# Reshaping a minibinder against a putative IclR family regulator

The starting design was a 63-residue minibinder that laid two helices across a mostly helical patch of a putative IclR family transcriptional regulator from Actinomycetes. The target sequence may cover only one domain of that protein.

Target sequence: MRIGVRLWELASRASPTRDLRDAAMPFLEDLHAVVGHHVQLGVLEDDEVLFIERLSNPGAVINVTRIAGRLPLHASSSGLVLLANASADLQDRILRRPLTSYTANTISDPKTLRTVLAEIRRTGVAVCPGFIHDDALGIAVPLKDSAGGVAAALSVIVPCADNPMAHIPALQAAAHGIRRELGRPLVPAPPER

Starting binder: SRREELELILRAFEAALRQAIEKLEERLRSGEKSIEEAIDEFAEDLRKAIKFAARQLRAFLAN

Predicted complex (target, then binder):
């Protein structure tokens, strides 16, 4: 009995889900080639957005996000997508905290935030012109897992003068592509390729 | 639902093509680049749009 056959059987039983970053990266690269500026992948962690990938180009619009950086859930497009699809407990916690204003456009009123979250759930997109920096437009869509829950947010940061409708179809298509990739079972490589 | 996903891929491709055309028009209007440079950049923008659409279609058709 070959040792490689045993390893293959163990890996097949696990039926592991591909890592989110690995599944998303080709789609992020192709999206970034079309959109330019910034493409970002964010996850919910400790009542904040944790950004686990960012693609940028020279001369991109200002973006206050850094790799492994964190942003509040109420102020970023990624944060609003994650919050809109989060548990009622988390939504209630965020709605009861002070909502820091970064610009005149930041949502700082809990009633307004609740309305915006409901709209995001209905439309599947968050559009945030100048919420964190006056010059930047954030647009985000949810990345759903196979069970239909929101595992992450896919976002772009572009100049505030851009038309959001120019970018939303590309974002949504990429998010669907990533979801299909995440839903595929990981097929372990044969012992010898 | 699969029809809606295919339509989304096609709308995303159309949007990328429209952006490439708008960039070409701006480059020609500005005069900052030669006609040859503007055409080369347009061809590159089209190549990027095609690559993006192909990735989406391959993922879609793979089930």
């Amino acid at each position: 009995m070959r040792i490689g056959v045993r390893l293959w059987e163990l890996a097949s039983r696990a039926s592991p889900t591909r890592d989110l970053r690995d599944a998303a990266m080709p789609f992020l690269e192709d999206l970034h080639a079309v959109v330019g500026h910034h493409v970002q992948l964010g996850v919910l962690e400790d009542d904040e957005v944790l950004f686990i990938e960012r693609l940028s180009n020279p001369g991109a619009v200002i973006n206050v996000t850094r790799i492994a950086g964190r942003l509040p859930l109420h102020a970023s497009s990624s944060g609003l997508v994650l919050l809109a699809n989060a548990s009622a407990d988390l939504q209630d916690r965020i709605l009861r905290r002070p909502l820091t204003s970064y610009t005149a456009n930041t949502i700082s009123d809990p009633k307004t935030l609740r309305t915006v979250l409901a709209e995001i759930r209905r439309t599947g997109v968050a559009v945030c012109p100048g919420f964190i920096h006056d010059d930047a437009l954030g647009i985000a869509v949810p990345l759903k897992d196979s069970a239909g829950g929101v595992a992450a947010a896919l976002s772009v940061i572009v100049p505030c003068a851009d038309n959001p409708m120019a970018h939303i179809p590309a974002l949504q298509a990429a998010a669907h592509g990533i979801r299909r990739e995440l839903g595929r079972p990981l097929v372990p490589a044969p012992p010898e390729r | 639902s699969r029809r809606e996903e295919l339509e989304l891929i096609l709308r995303a491709f159309e949007a990328a093509l429209r952006q490439a055309i708008e960039k070409l028009e701006e480059r020609l209007r500005s005069g900052e680049k030669s006609i040859e440079e503007a055409i080369d950049e347009f061809a590159e923008d089209l190549r990027k749009a095609i690559k993006f659409a192909a990735r989406q279609l391959r993922a879609f058709l793979a089930n």

The binder's first helix ran along target Pro169, Gln172, Ala173 and His176, and formed a salt bridge with target Arg180. Its second helix covered the target stretch from Pro26 to Val34 and also reached Ala170, Ala173 and Arg180. All structures here were computed, and every verdict on binding came from a predicted interface score rather than a measurement. Each candidate was built from the current lead and compared with it.

## Around target Val34 and the charged edges

The first candidate carried Ala16Asn/Asn63Gly. Binder Ala16 had only grazed target Val34, and the terminal Asn63 had no consistent contact. Predicted affinity increased, and this became the current lead. Asn16 now rested against Val34, Gly63 brushed target Arg180, and binder Phe52 gained contact with target Ala173 and Ala174. The longer side chain at 16 may have filled spare room, though neither swap was tested alone.

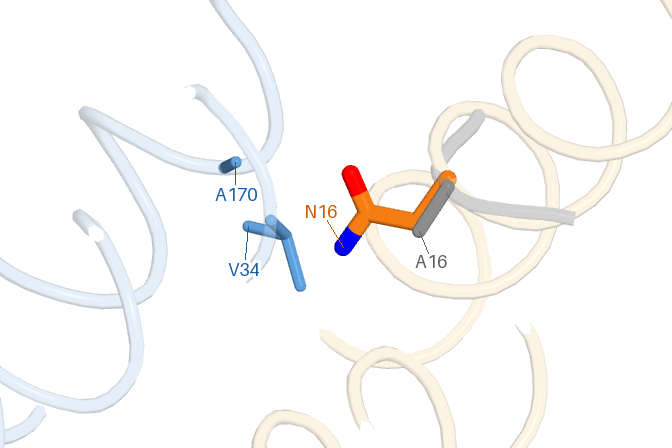
Ala16Asn beside target Val34 and Ala170, with the old side chain in gray, the new one in orange and target residues in blue. These views use one predicted model apiece and draw its polar contacts as dashes; the description keeps to bonds found in a majority of the models.

Next came Glu5Gln/Leu8Asn/Arg55Glu. Glu5 had touched target His176 and paired with Arg180, Leu8 had lain on target Gln172, Ala173 and His176, and Arg55 had contacted target Pro26 and Phe27 while pairing with Asp30. Predicted binding was sharply reduced, and the binder could not be placed reliably. Putting a negative charge beside Asp30 and making a hydrophobic contact polar were both plausible causes.

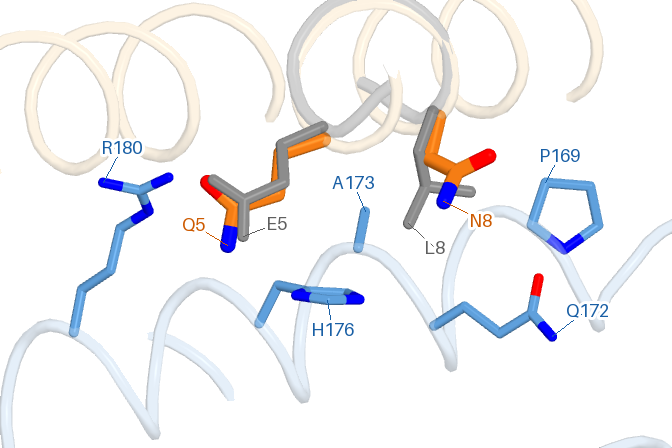
Leu8Asn and Glu5Gln, laid onto the earlier design's pose, near target Gln172, Ala173, His176 and Arg180.

Arg2Ser/Ala12Asn changed an arginine lying near the like-charged target Arg180 and an alanine resting on target Pro169. Predicted affinity was much lower. Ser2 skimmed Arg180 and Asn12 touched Pro169 and target Ala170, but binder Asn16 and Gln19 lost their contacts with target Val34 and Ala166. A larger, polar residue at 12 may have nudged the helix away.

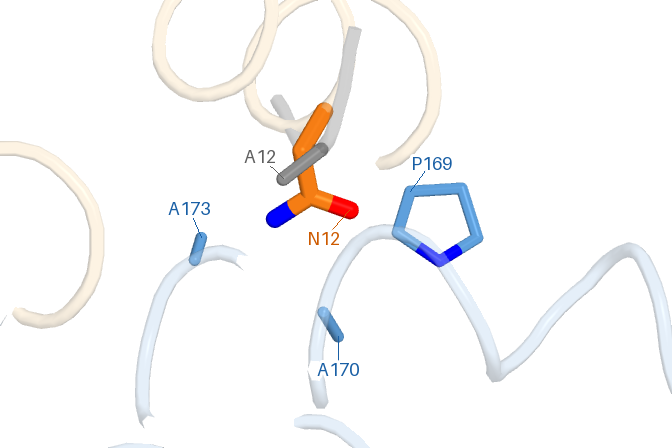
Ala12Asn near target Pro169, Ala170 and Ala173.

## Between the target helices

In Ala49Gly/Phe52Thr, the alanine had lightly touched target Val34, while the phenylalanine had spanned target Asp30, Leu31, Val34, Ala170, Ala173 and Ala174. The candidate was far inferior by the score and had no dependable pose. Threonine was probably too small to replace the ring, and glycine may also have loosened the helix.

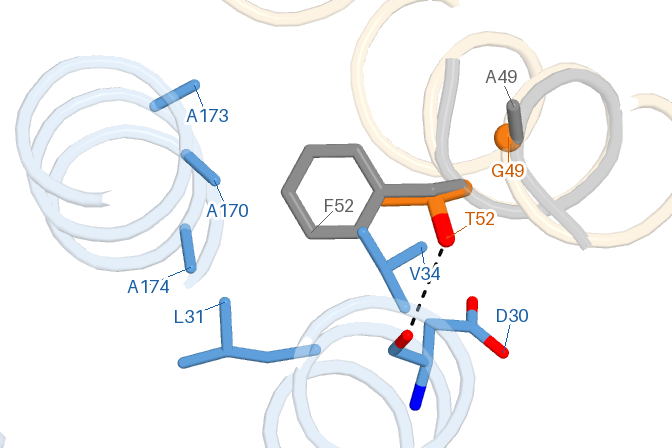
Phe52Thr and Ala49Gly with target Asp30, Leu31, Val34, Ala170, Ala173 and Ala174.

Ala15Val/Gln56Arg followed. Ala15 had grazed target Ala166 and Pro169, and Gln56 had sat against target Phe27 and Ala173. Predicted affinity decreased steeply. Val15 made fuller contact, Arg56 kept the same neighbours and binder Arg11 reached Pro169, while binder Arg55 lost its hydrogen bond to the backbone of target Pro26. The contacts did not clearly explain so large a drop, though a long, charged arginine may have suited this nonpolar spot poorly.

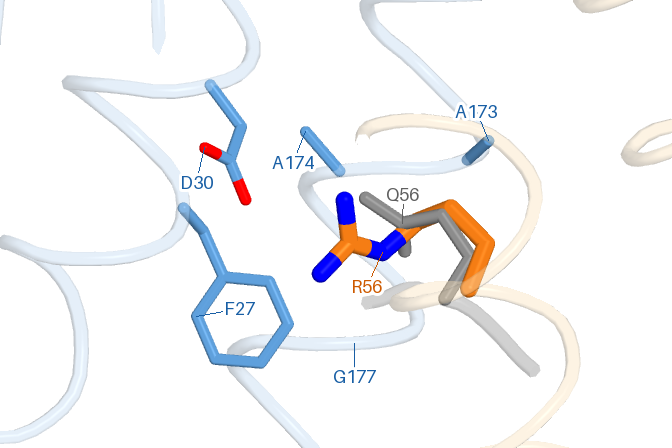
Gln56Arg near target Phe27, Ala173, Ala174 and Gly177.

## Along the first helix and its neighbours

Asn16His, a lone swap, replaced the residue lying on target Val34. Predicted binding was essentially unchanged, so the lead kept Asn16. Histidine held the same contact with small shifts elsewhere, suggesting room for either polar side chain.

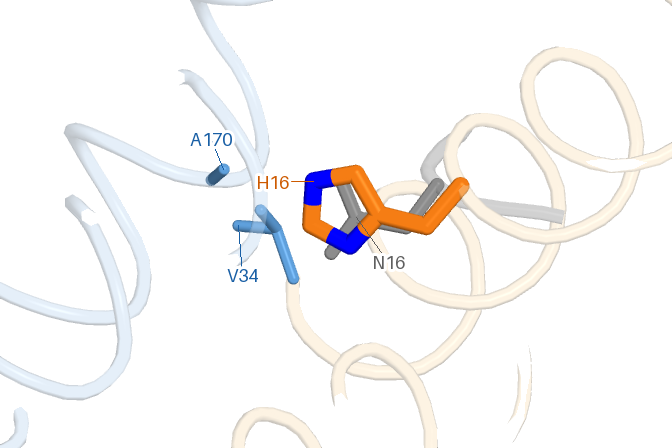
Asn16His beside target Val34 and Ala170.

Asn16Met/Gln19Glu/Lys51Arg altered the contacts with target Val34, Ala166 and Asp30, respectively, the last being a salt bridge. Predicted affinity was lower. Met16 added target Ala170 and Arg51 preserved the bridge, but Glu19 left the surface and binder Phe52 lost Val34. Methionine may have crowded the ring, although the other swaps could have contributed.

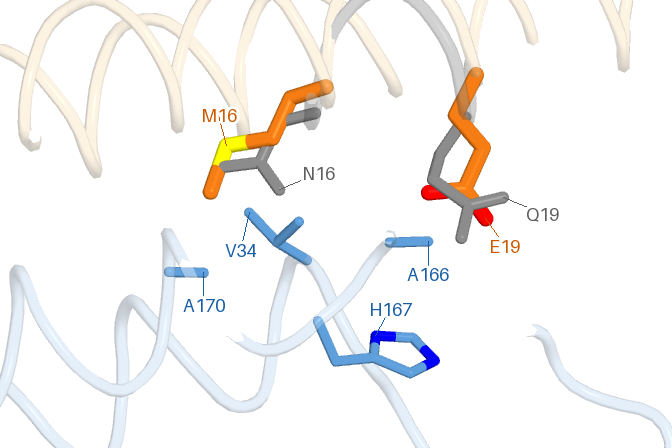
Asn16Met and Gln19Glu near target Val34, Ala166, His167 and Ala170.

Glu5Gly removed the side chain that touched target His176 and formed the salt bridge with Arg180. Predicted affinity stayed about level, and the lead retained Glu5. Gly5 made no lasting contact, and binder Arg2 no longer lay near Arg180. Either the bridge was worth little, as is common for exposed ion pairs, or relief of that repulsion offset its loss.

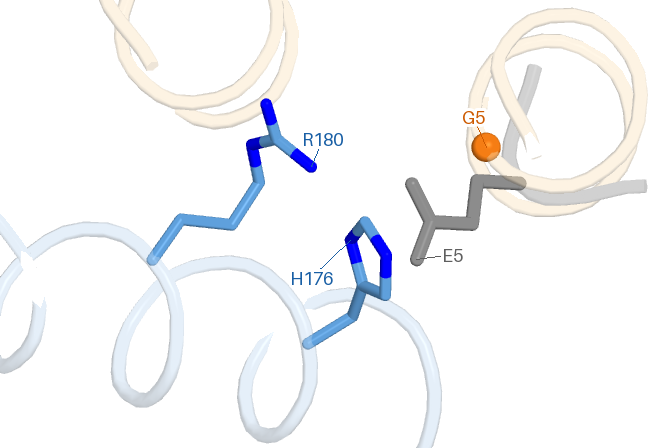
Glu5Gly near target His176 and Arg180.

Gln19Asn/Ala49Glu/Phe60Trp involved a residue resting on target Ala166 and two that only brushed target Val34 and Arg180, respectively. Predicted binding was greatly reduced, with no trustworthy pose. A charged glutamate beside hydrophobic Val34 was one suspect, but the swaps could not be separated.

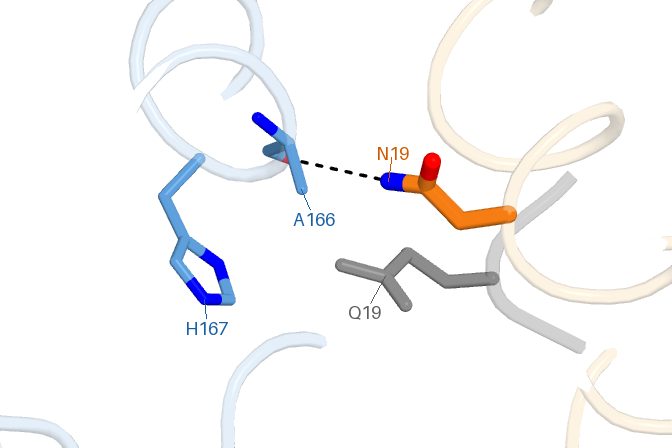
Gln19Asn near target Ala166 and His167.

## Packing across the shared surface

In Lys48Glu/Phe52Leu/Ala59Val, Lys48 had touched target Ala33, Phe52 had bridged both target helices, and Ala59 had lain on target Phe27. Predicted affinity fell heavily. Glu48 kept its contact and Val59 spread onto target Gly177, Arg180 and Glu181. Leu52 still met target Asp30, Leu31 and Val34 but missed Ala170, Ala173 and Ala174, suggesting that this position needed reach as well as hydrophobicity.

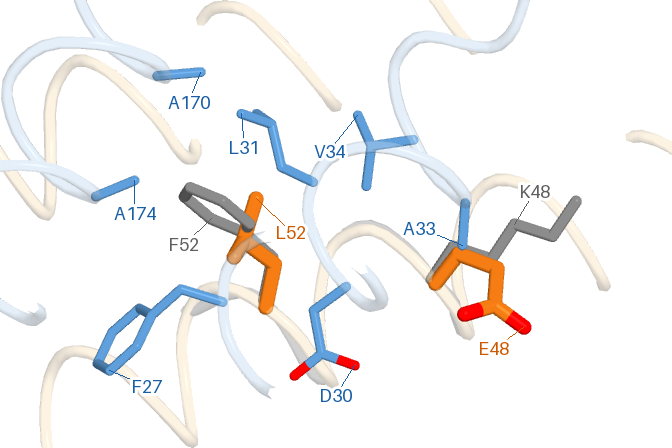
Phe52Leu and Lys48Glu with target Asp30, Leu31, Ala33, Val34, Ala170 and Ala174.

Ala12Val/Lys51Tyr replaced the alanine on target Pro169 and the lysine paired with target Asp30. This candidate was inferior by the score. Val12 added target Ala170, but Tyr51 only skimmed Asp30, and binder Gln19 and Phe52 lost target Ala166 and Ala174, respectively. The missing salt bridge could have been responsible, as could extra bulk at 12.

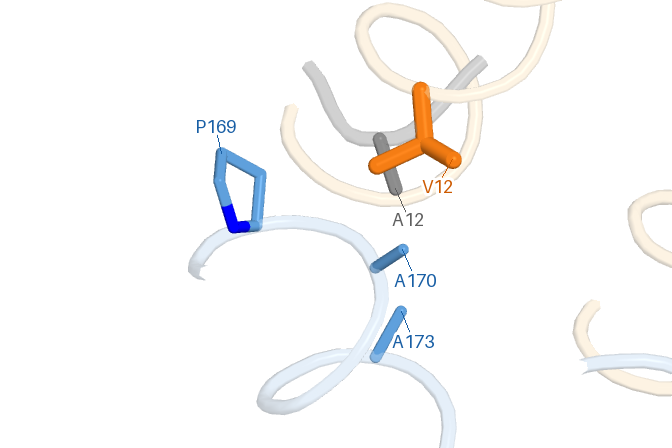
Ala12Val near target Pro169, Ala170 and Ala173.

Leu10Phe/Gln19Thr/Leu46Ile combined two leucines that had no regular target contact with the glutamine on target Ala166. Predicted binding was improved, and all three swaps entered the current lead. Phe10 and Ile46 stayed off the target, Thr19 just grazed Ala166, and binder Ala12 gained target Ala170. These contacts explained little, though altered packing within the binder may have helped.

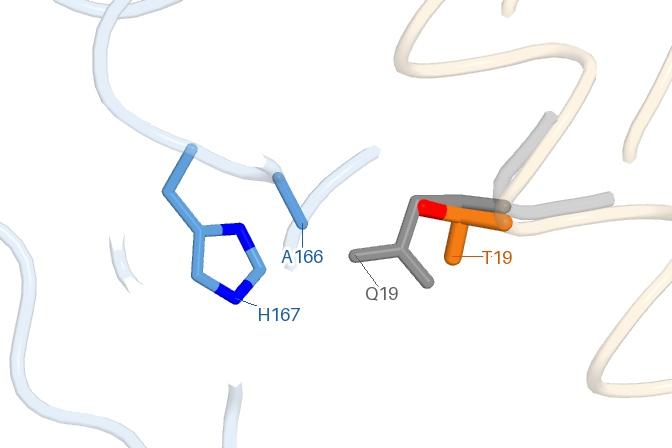
Gln19Thr near target Ala166 and His167.

Glu5Asn/Phe52Tyr/Ala59Asp changed the partner of target Arg180, the ring between the target helices, and the alanine against target Phe27 and Gly177. Predicted affinity was far lower, and no convincing pose emerged. Burying a tyrosine hydroxyl or an aspartate charge against nonpolar surface would be costly, so either might have been to blame.

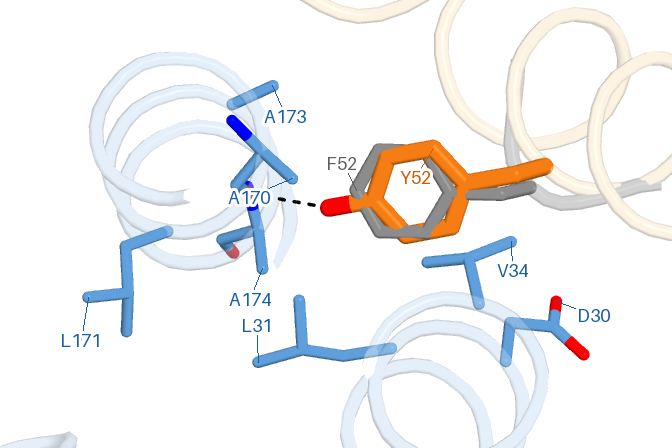
Phe52Tyr among target Asp30, Leu31, Val34, Ala170, Ala173 and Ala174.

## Around target Phe27 and the rim

Gln56Asn shortened the side chain lying on target Phe27 and Ala173. Predicted affinity was higher, making this the current lead. Asn56 touched only Ala173, which binder Phe52 no longer reached. Binder Arg55 lost its hydrogen bond to target Pro26 and its close packing on Asp30, but kept the salt bridge. Lost contacts did not explain a gain, but a preference for a compact residue at 56 would also fit the earlier arginine result.

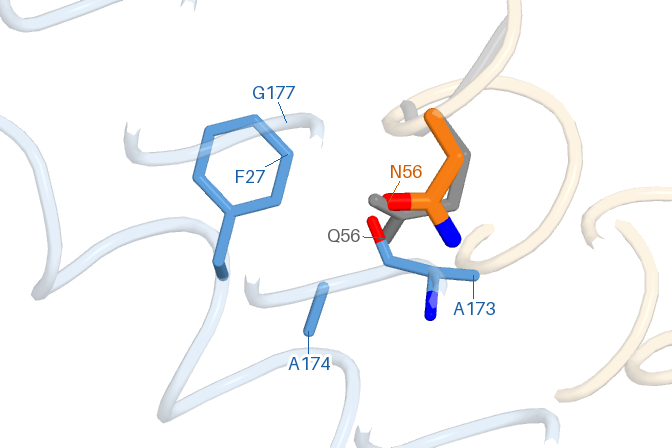
Gln56Asn near target Phe27, Ala173, Ala174 and Gly177.

Thr19Leu replaced a residue in glancing contact with target Ala166. Predicted binding was about the same, and Thr19 stayed. Leucine sat more fully on Ala166, so extra contact there apparently added little.

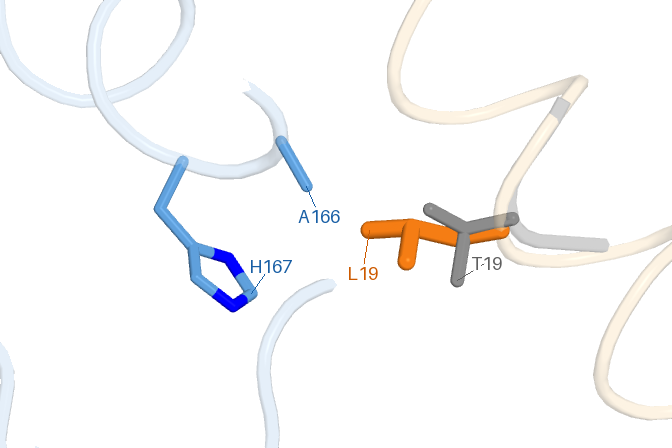
Thr19Leu near target Ala166 and His167.

In Glu5Thr/Arg55Lys, Glu5 had contacted target His176 and Arg180, while Arg55 had lain on target Pro26 and Phe27 and paired with Asp30. Predicted affinity decreased markedly. Thr5 hydrogen-bonded to His176 and Lys55 kept the arginine's partners, but binder Ala12 and Ala59 lost target Ala170 and Gly177, respectively. Since glycine had been tolerated at 5, lysine was the likelier cause, perhaps because it lacks arginine's broad, flat guanidinium group.

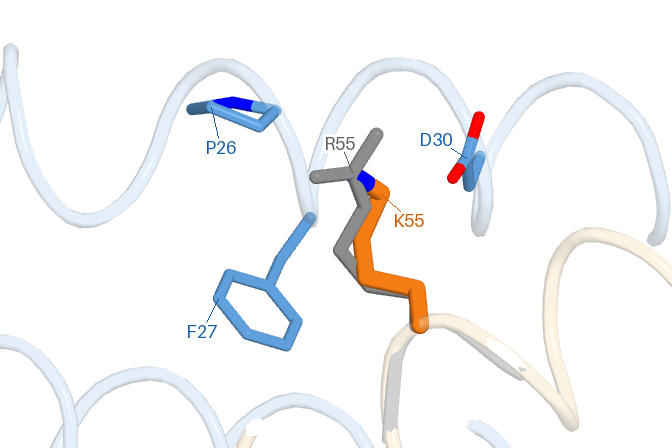
Arg55Lys beside target Pro26, Phe27 and Asp30.

Lys48Phe exchanged the lysine on target Ala33 for an aromatic ring. Predicted affinity hardly moved, and the lead kept Lys48. Phe48 touched the same alanine, suggesting that neither positive charge nor added hydrophobic area mattered much there.

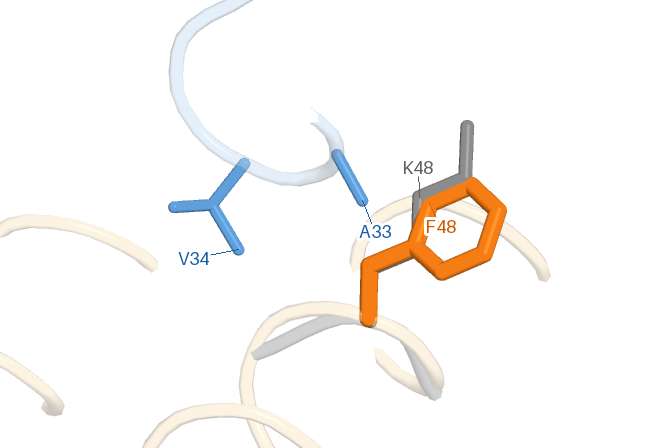
Lys48Phe beside target Ala33 and Val34.

## What this target wants from a binder

The best design carried Leu10Phe/Ala16Asn/Gln19Thr/Leu46Ile/Gln56Asn/Asn63Gly. Its predicted affinity was far higher than that of the start, and its interface was modelled with confidence.

Final binder: SRREELELIFRAFEANLRTAIEKLEERLRSGEKSIEEAIDEFAEDIRKAIKFAARNLRAFLAG

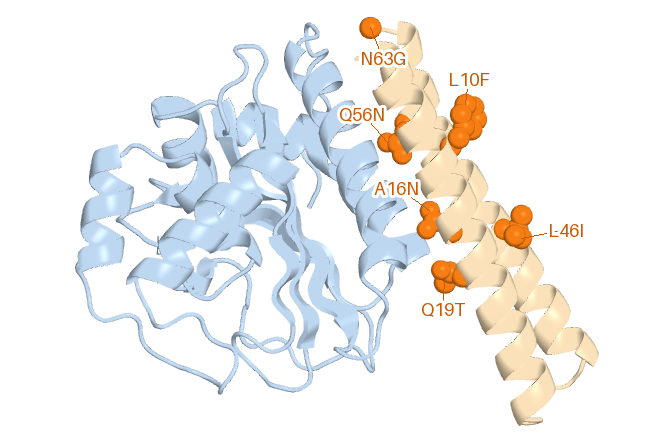
The final complex, with the target in pale blue, the binder in pale orange and side chains that differ from the start as orange spheres.

The predictions favored phenylalanine at binder position 52, spanning target Leu31, Val34, Ala170 and Ala174. They also favored positive charges at 51 and 55 facing target Asp30, preferably arginine at 55, and a hydrophobic Leu8 against target Pro169, Gln172 and Ala173. Small residues suited the close approaches: alanine at 12, 49 and 59, and asparagine at 56. Most of these preferences were inferred from combined swaps, although the one at 56 was isolated.

Binder positions 5, 16, 19 and 48 each accepted a substitute with little predicted change. The changes to avoid, on these predictions, were shrinking the central ring or making it polar, removing positive charge beside target Asp30, and adding bulk or charge where the helices already sat close. Additional contacts alone were a poor guide to predicted affinity.